Client: My target is the bacterial UPF0235 protein G0Q06_12725: MSRRISVRVIPNAGRDQVVGLHDGVLKIKLQAVPEDGKANKALCELLAKHFGCLKRKVTIVAGEKSRNKVIEVPGEISLL

My starting binder is an antibody Fv: VH: EVQLVESGGGLVQPGGSLRLSCAASGFTISNYFIHWVRQAPGKGLEWVARISLYEGSTNYADSVKGRFTISADTSKNTAYLQMNSLRAEDTAVYYCARSDIYVGGYTFDYWGQGTLVTVSS VL: DIQMTQSPSSLSASVGDRVTITCRASQDFDGFAAWYQQKPGKAPKLLIYSNKLLQSGVPSRFSGSGSGTDFTLTISSLQPEDFATYYCQQTGILPPTFGQGTKVEIK

The predicted pose of the binder on its target:
């Protein structure tokens, strides 16, 4: 089964980083600018690496054009 | 199955105290935010308080700050709302609700059945 | 605090009707909205979260849309079990706040 997580992206950061969970939202810093889907691609790659799953298994299901997004990940991964 | 069961409601005089319990089953409360949300008779919904065991934090609505205290006991998988200095305007059904620490911000995916608190002379 | 204003406050409809309920935030809260259904004597039930995502077990006739300050719940073909009160909620900023509710009644 899959799971959904809420993410807030801070673009134009100095480095890609999973910052941590706060108030039900996983905060993410990305170097990528919020143009041409580059930030979204970088987000999915970072989260796949962070959770140890295939990149294609990490998808954005809401907020594609927003800093606030809902991400679908494989259900068997540990989120804590 | 996920369940939240509230208890401890009743009739109390103004200035009195009550303690509500929210017994959780089907999930571990340490992995979620637990909230209290109340509804006065015939009225809408008002968020009251939350506790996060993961973050080690609590937050309260301004209308109850200083009078209400939310707490939890992980060994009993139960959250509590201690209500002191009760006023007539605190009369409501009190719901316990959860939100996932990872999903949808303060989205309440499961609610208990509610417990009625009546504050009257 | 973010105020959520629902419209209309009540409506009468027949089975099979398309029903639309709107919700407006007093300012952009940089977050998502949720929608709940509540029947008399029962707790609210989550229908829609993150503006448009359907909660598990909720019929596909329910849909959500909108962003920013304006959000909409739509019931594409009203069923007898859908006569209830509906609440919107902003989920992004403490304190989480609800709309005043919309009562959907049988015509």
């Amino acid at each position: 089964m899959s799971r959904r997580i809420s993410v807030r992206v801070i673009p134009n950061a100095g480095r890609d980083q999973v910052v941590g969970l706060h108030d039900g939202v996983l905060k993410i810093k990305l170097q990528a600018v919020p143009e041409d889907g580059k930030a979204n691609k970088a987000l999915c790659e970072l989260l796949a690496k962070h959770f140890g799953c295939l990149k294609r298994k990490v998808t954005i299901v809401a907020g594609e054009k927003s800093r606030n997004k809902v991400i679908e990940v494989p259900g068997e991964i540990s989120l804590l | 199955e996920v369940q939240l069961v509230e208890s401890g409601g009743g009739l109390v005089q103004p200035g009195g105290s009550l303690r509500l319990s929210c017994a959780a089953s089907g999930f571990t409360i340490s992995n979620y935010f637990i909230h209290w949300v109340r509804q006065a008779p015939g009225k809408g919904l008002e968020w009251v308080a939350r506790i996060s065991l993961y973050e080690g934090s609590t937050n309260y609505a301004d209308s109850v700050k200083g009078r209400f205290t939310i707490s939890a006991d992980t060994s009993k998988n139960t959250a509590y709302l201690q209500m002191n200095s009760l006023r007539a305007e605190d009369t409501a059904v009190y719901y316990c609700a959860r939100s996932d620490i990872y999903v949808g911000g303060y989205t309440f995916d499961y609610w208990g059945q509610g417990t009625l608190v009546t504050v009257s002379s | 605090d973010i105020q959520m204003t629902q419209s209309p406050s009540s409506l009468s409809a027949s089975v099979g009707d398309r029903v639309t309920i709107t919700c407006r935030a007093s300012q952009d809260f940089d977050g998502f909205a949720a929608w709940y259904q509540q029947k008399p004597g029962k707790a609210p039930k989550l229908l829609i979260y993150s503006n448009k995502l359907l909660q598990s077990g909720v019929p596909s006739r329910f849909s959500g849309s909108g962003s920013g300050t304006d959000f909409t719940l739509t019931i594409s073909s009203l069923q007898p079990e859908d006569f209830a009160t509906y609440y919107c909620q902003q989920t992004g900023i403490l304190p989480p706040t609800f709309g005043q509710g919309t009562k959907v009644e049988i015509k």

How does it sit on the target?

Consultant: Every structure and effect here is a model's prediction, untested by experiment. Binder residues carry HC or LC for the heavy or light chain, numbered sequentially along each; the rest are the target's.

In CDR-H3, HC Y102 pairs backbone to backbone with target S6 and lies against L21, L79 and L80, while HC I101 also touches L21. HC R50, HC E55 and HC Y106 surround the target loop residue D23. LC F32 and LC L53 cover a patch around V70, and LC D30 forms salt bridges with R8 and R67. This is our first reference.

Client: If HC I101V with LC L53M were the only difference, would binding remain the same?

Consultant: Yes, it is predicted to stay about the same, so the reference stands. The smaller valine still reaches L21, and the methionine trades V61 and A62 for R4. New CDR-H3 backbone hydrogen bonds to G24 may offset the lost salt bridge between HC R50 and D23.

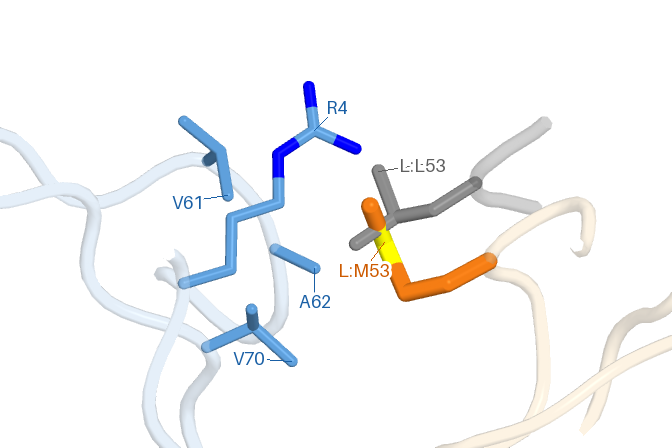
LC L53M is shown near target R4, V61, A62 and V70, with the old side chain gray, the new one orange and target residues blue. Here and below, any dashes link polar atoms that lie close in one sampled model; a bond that most other predictions lack is treated as absent in the text.

Client: Pick the word for binding with LC S50I/L53I: stronger or weaker?

Consultant: Weaker, by prediction. In the reference, LC S50 grazes A62 and V70, and LC L53 rests on both and on V61. Two beta-branched side chains may crowd that patch, but the variant has no reliable pose to show it.

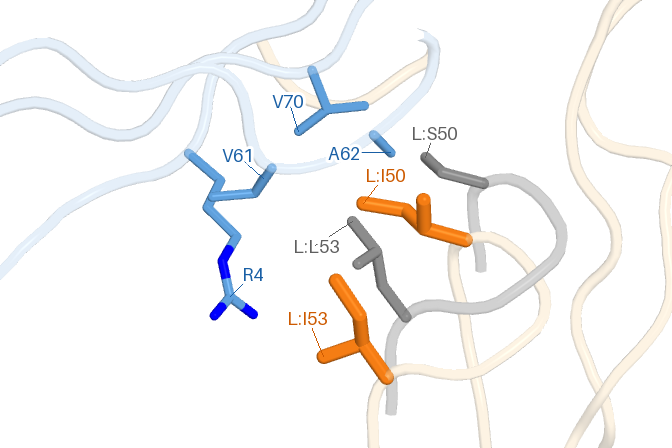
LC S50I/L53I is shown with target R4, V61, A62 and V70.

Client: Is HC N31L/I101W likely to make the binder stickier?

Consultant: No, it is predicted to be less sticky. HC N31 only brushes L80, while HC I101 sits against L21. The new contacts are uncertain, though tryptophan may be too bulky for that spot.

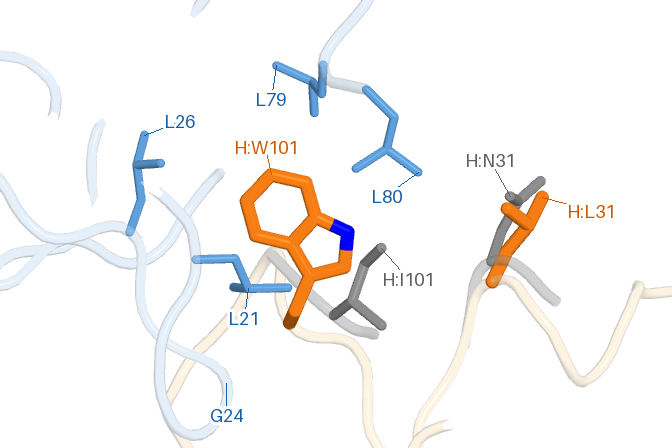
HC N31L/I101W is shown with target L21, G24, L26, L79 and L80.

Client: Predict the effect of HC Y102F with LC L53T on complex formation.

Consultant: It is predicted to be strongly disfavoured. Phenylalanine lacks the hydroxyl that lets HC Y102 bond to the L79 backbone, and threonine offers V61, A62 and V70 less nonpolar surface. Either could matter; no dependable pose emerges.

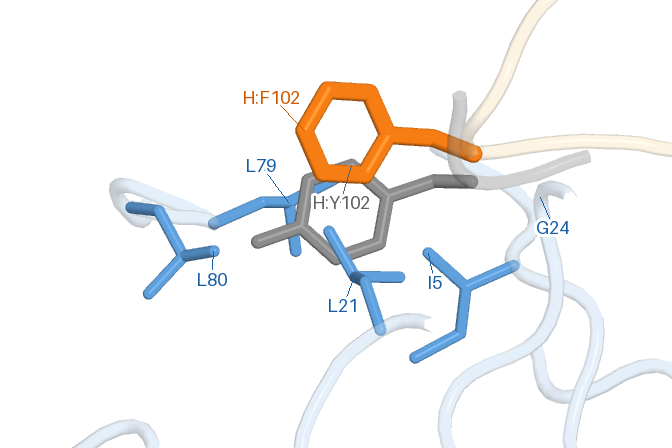
HC Y102F is shown with target I5, L21, G24, L79 and L80.

Client: Does HC Y54R/I101L/Y106S render the binder less effective?

Consultant: Yes, less effective in the prediction. It replaces the ring lying on L21 and L80 with a charge, reshapes another L21 contact, and removes the tyrosine that hydrogen-bonds to D23. These are plausible costs, but the variant's placement is unresolved.

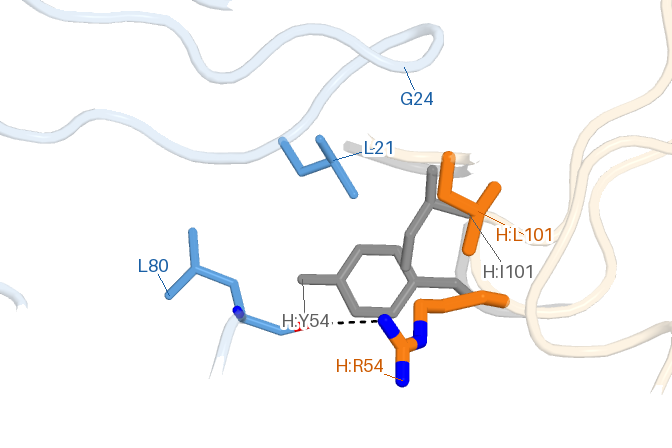
HC Y54R/I101L is shown with target L21, G24 and L80.

Client: With only HC F33S/I101V/Y102S changed, would binding remain the same?

Consultant: No, it is predicted to increase greatly, and this variant becomes the reference. HC V101 takes over the backbone pairing with S6 and nestles against L21, G24 and V25, while HC G105 gains a backbone bond to G24. HC S102 only skims the target, HC S33 gives up the ring's contacts with D23 and G24, and LC D30 loses R8.

Shedding the rings may let CDR-H3 settle better along the target strand. No single mutation earns the credit, and the same valine brings no gain alongside LC L53M.

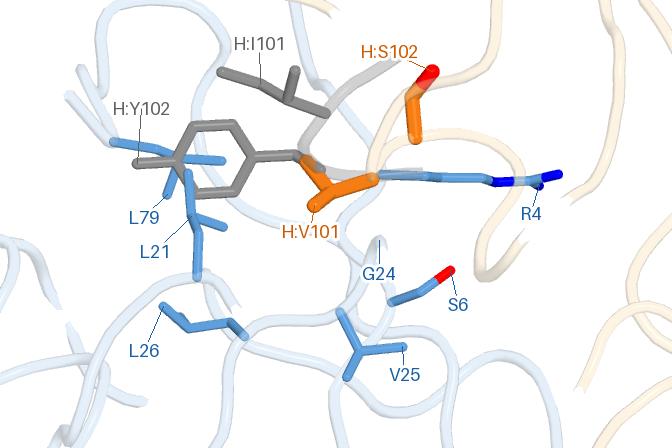
HC I101V/Y102S is shown with target R4, S6, L21, G24, V25, L26 and L79.

Client: Stronger or weaker for HC E55N with LC D30L/S50A?

Consultant: Predicted binding is weaker. LC L30 keeps the backbone bond to N68 but loses the side-chain bond and the R67 salt bridge. HC N55 lets go of H22 and D23, while LC A50 remains marginal. The lost polar contacts probably account for the drop.

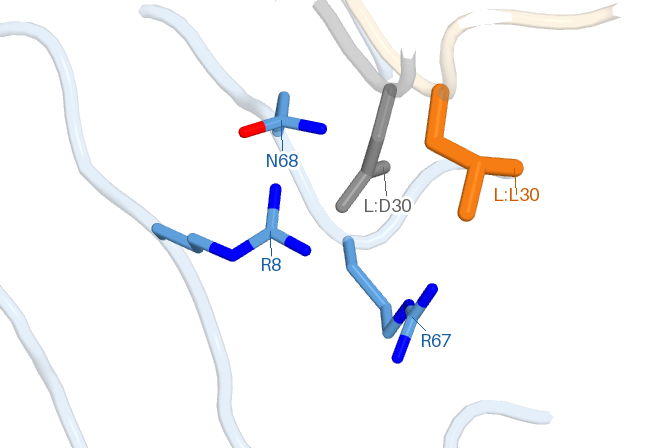
LC D30L is shown with target R8, R67 and N68.

Client: Is LC Y49D/G92Y likely to make it stickier?

Consultant: No, it is expected to be far less sticky. LC D49 loses the tyrosine's hydrogen bond to R4. LC Y92 reaches N68 and bonds to S6, but HC V101 and HC G104 each lose a bond to that serine. The new tyrosine may be competing with CDR-H3 for the same partner.

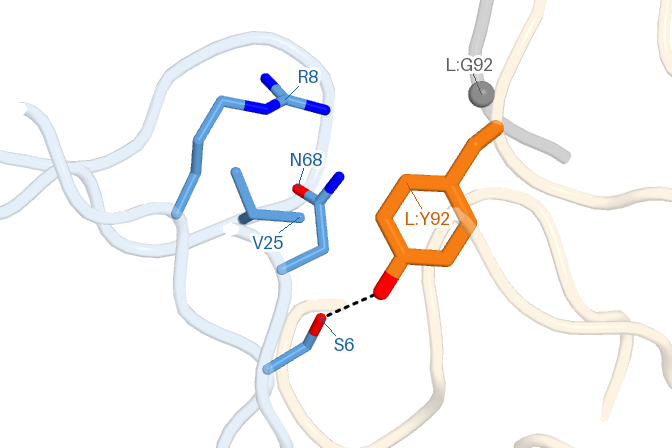
LC G92Y is shown with target S6, R8, V25 and N68.

Client: What does HC D100E with LC F32Y/L53W do to complex formation?

Consultant: It is predicted to be heavily disfavoured, with no trustworthy pose. In the reference, HC D100 hardly meets G24, whereas LC F32 lies across N68, K69 and V70, and LC L53 covers A62 and V70. An added hydroxyl and a large indole may not fit there.

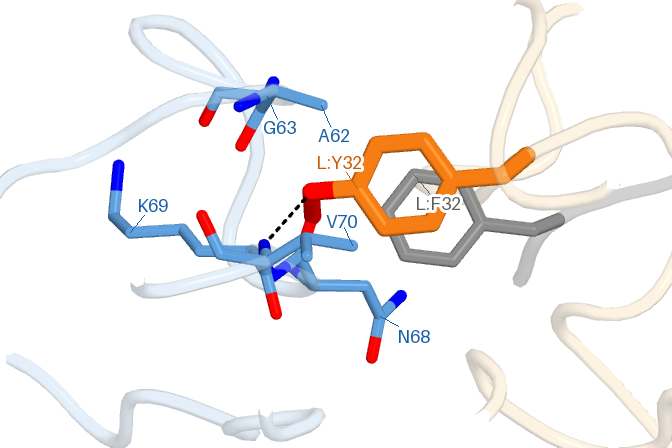
LC F32Y is shown with target A62, G63, N68, K69 and V70.

Client: Does HC V103L with LC D30Y make the binder less effective?

Consultant: Yes, far less effective, as modelled. HC V103 only grazes S6, but LC D30 pairs with R67 and bonds to N68. Losing that negative charge is the likelier cause, although the new arrangement is uncertain.

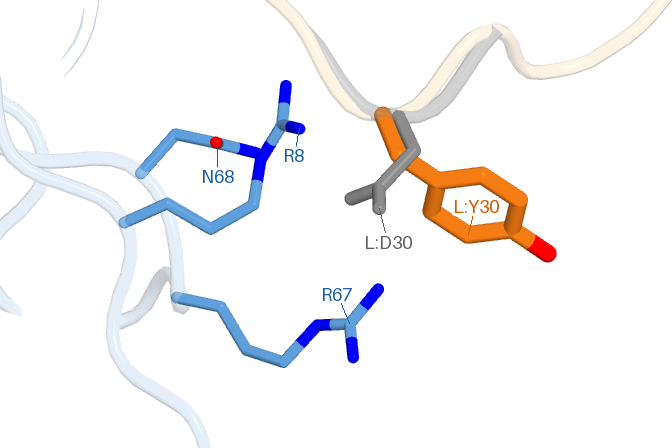
LC D30Y is laid onto the reference pose beside target R8, R67 and N68.

Client: If HC G105D and LC K52W/L53W were the only differences, would binding hold steady?

Consultant: No, it is predicted to fall sharply. HC G105 bonds to the G24 backbone, so aspartate there might be repelled by neighbouring D23. Adjacent tryptophans might also overcrowd A62, which both original LC residues touch. No reliable pose confirms either idea.

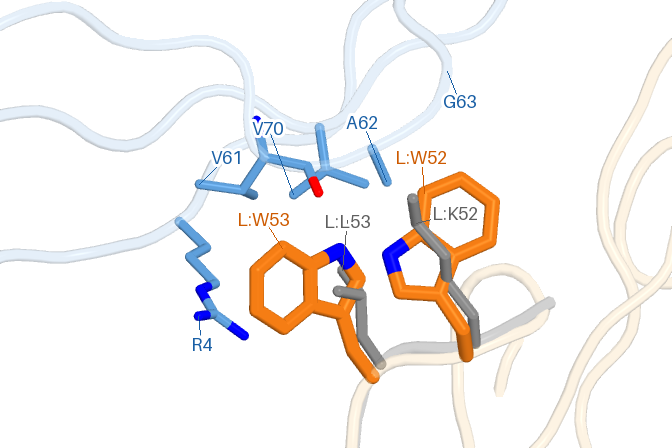
LC K52W/L53W is laid onto the reference pose beside target R4, V61, A62, G63 and V70.

Client: Which word fits HC E55N/Y106N with LC L53M: stronger or weaker?

Consultant: Weaker, and by a wide predicted margin. HC N55 loses H22 and the D23 backbone, and HC N106 no longer holds D23. The methionine exchanges V70 for R4 and V61. Since it is tolerated alongside HC I101V in the starting design, I suspect mainly the loosened grip around D23.

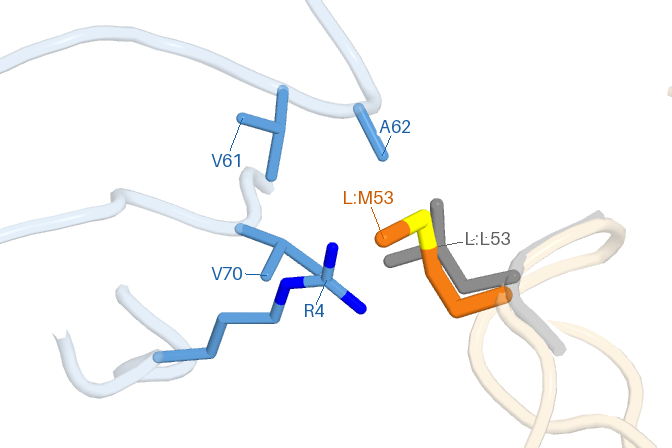
LC L53M is shown with target R4, V61, A62 and V70.

Client: Is HC D100T/G105T likely to be stickier?

Consultant: No, less sticky, according to the prediction. HC T100 stays peripheral. HC T105 touches D23 and bonds to its backbone, but HC Y106 loses D23 and LC D30 loses R67. The new contacts apparently do not repay those losses.

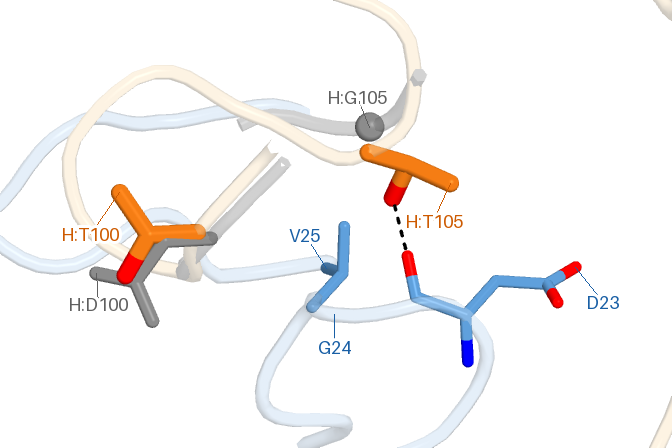
HC D100T/G105T is shown with target D23, G24 and V25.

Client: Predict how HC Y32N/G105A affects complex formation.

Consultant: It is predicted to be favoured, making this the reference. HC A105 rests against G24 in place of glycine's backbone bond. HC Y54 gains L80, and HC E55 gains L21 and a bond to the G24 backbone, though HC Y106 leaves D23 and HC V101 leaves G24. HC position 32 has no stable contact before or after, so any contribution is presumably indirect.

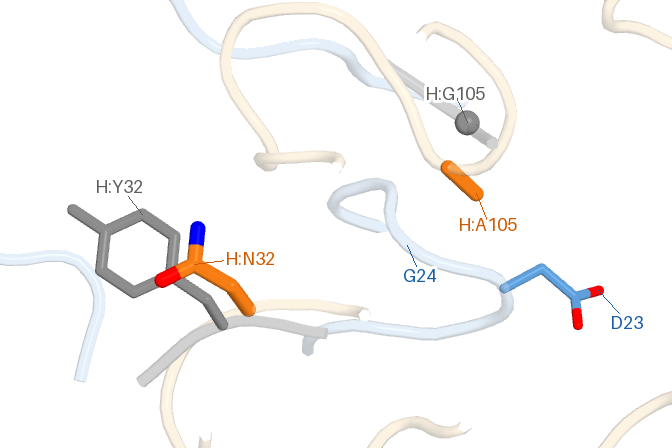
HC Y32N/G105A is shown with target D23 and G24.

Client: Does LC D30T/L53I render the binder less effective?

Consultant: Yes, predicted binding is far poorer. In this reference LC D30 bridges to both R8 and R67, which neutral threonine cannot do. Isoleucine branches closer to the backbone than leucine and may fit V61, A62 and V70 less well. The variant's own contacts remain unclear.

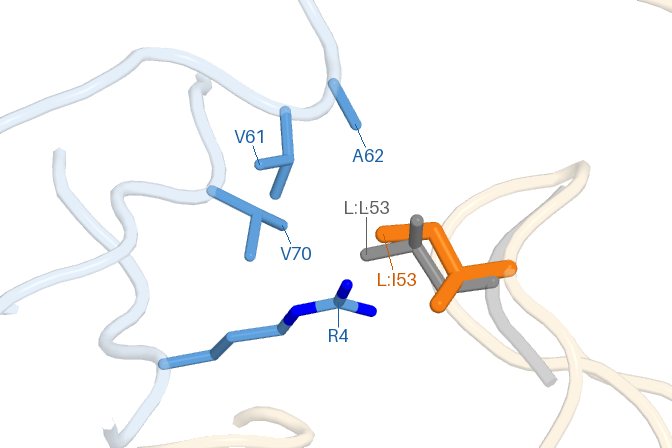
LC L53I is shown with target R4, V61, A62 and V70.

Client: Would binding remain the same with just HC A105G and LC L94A?

Consultant: No, it is predicted to increase, and both mutations are carried forward. The restored glycine only brushes D23, G24 and V25, while HC R50 now leans on D23. LC position 94 has no lasting target contact as either residue, so the contacts do not really explain the gain.

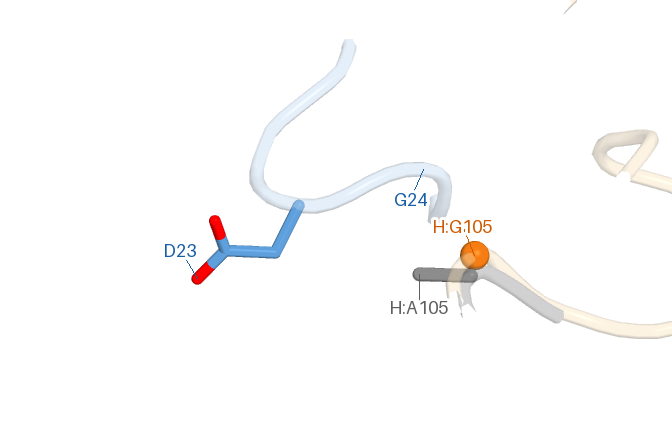
HC A105G is shown with target D23 and G24.

Client: Stronger or weaker for HC Y54V/G104K with LC G31R?

Consultant: Much weaker in the prediction, with no settled pose. Valine shrinks the side chain covering L21 and L80. HC G104 bonds to S6 through its backbone and LC G31 skirts N68, so long, positive replacements may clash there or be repelled by nearby target arginines.

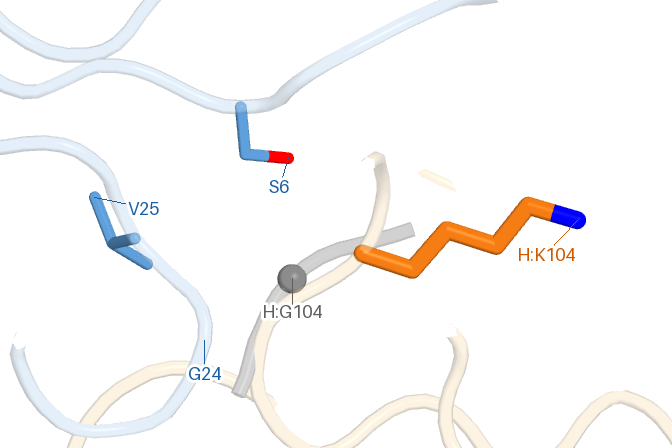
HC G104K is shown with target S6, G24 and V25.

Client: Which design comes out best overall?

Consultant: The one carrying HC Y32N/F33S/I101V/Y102S and LC L94A, with HC position 105 back at glycine. It is predicted to bind far better than the start, and its interface is modelled with confidence. Its sequence is: VH: EVQLVESGGGLVQPGGSLRLSCAASGFTISNNSIHWVRQAPGKGLEWVARISLYEGSTNYADSVKGRFTISADTSKNTAYLQMNSLRAEDTAVYYCARSDVSVGGYTFDYWGQGTLVTVSS VL: DIQMTQSPSSLSASVGDRVTITCRASQDFDGFAAWYQQKPGKAPKLLIYSNKLLQSGVPSRFSGSGSGTDFTLTISSLQPEDFATYYCQQTGIAPPTFGQGTKVEIK

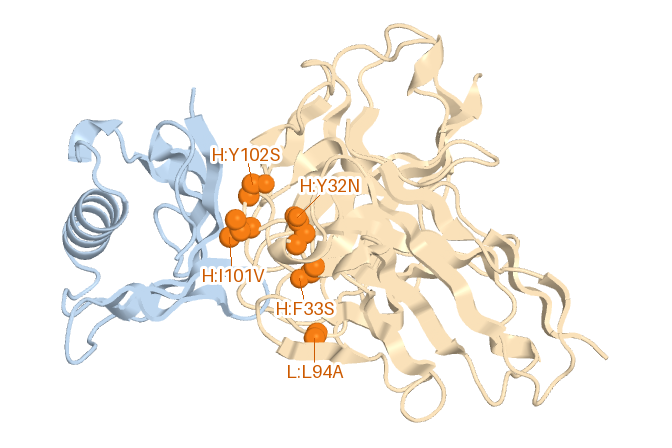
The whole final complex shows the target in pale blue and the binder in pale orange, with side chains that differ from the start as orange spheres.

Client: What does this target want from a binder?

Consultant: The predictions favour a compact CDR-H3 whose backbone can reach target S6. That means valine at HC 101 against L21, V25 and L79, serine at HC 102 beside R4, and glycine at HC 104, accompanied by serine at HC 33. Nearby, aromatic HC Y54 covers L21 and L80, and HC E55 bonds to the D23 and G24 backbone despite the neighbouring negative charge.

On the light chain, they favour acidic LC D30 for R8 and N68, nonpolar LC F32 and LC L53 over A62 and V70, LC Y49 bonding to R4, and positive LC K52 opposite E64.

They disfavour variants that remove the charge at LC 30 or HC 55, put tryptophan at HC 101 or LC 53, exceed alanine's size at HC 105, or crowd target S6. Because these mutations all come in combinations, each single-position preference remains an inference.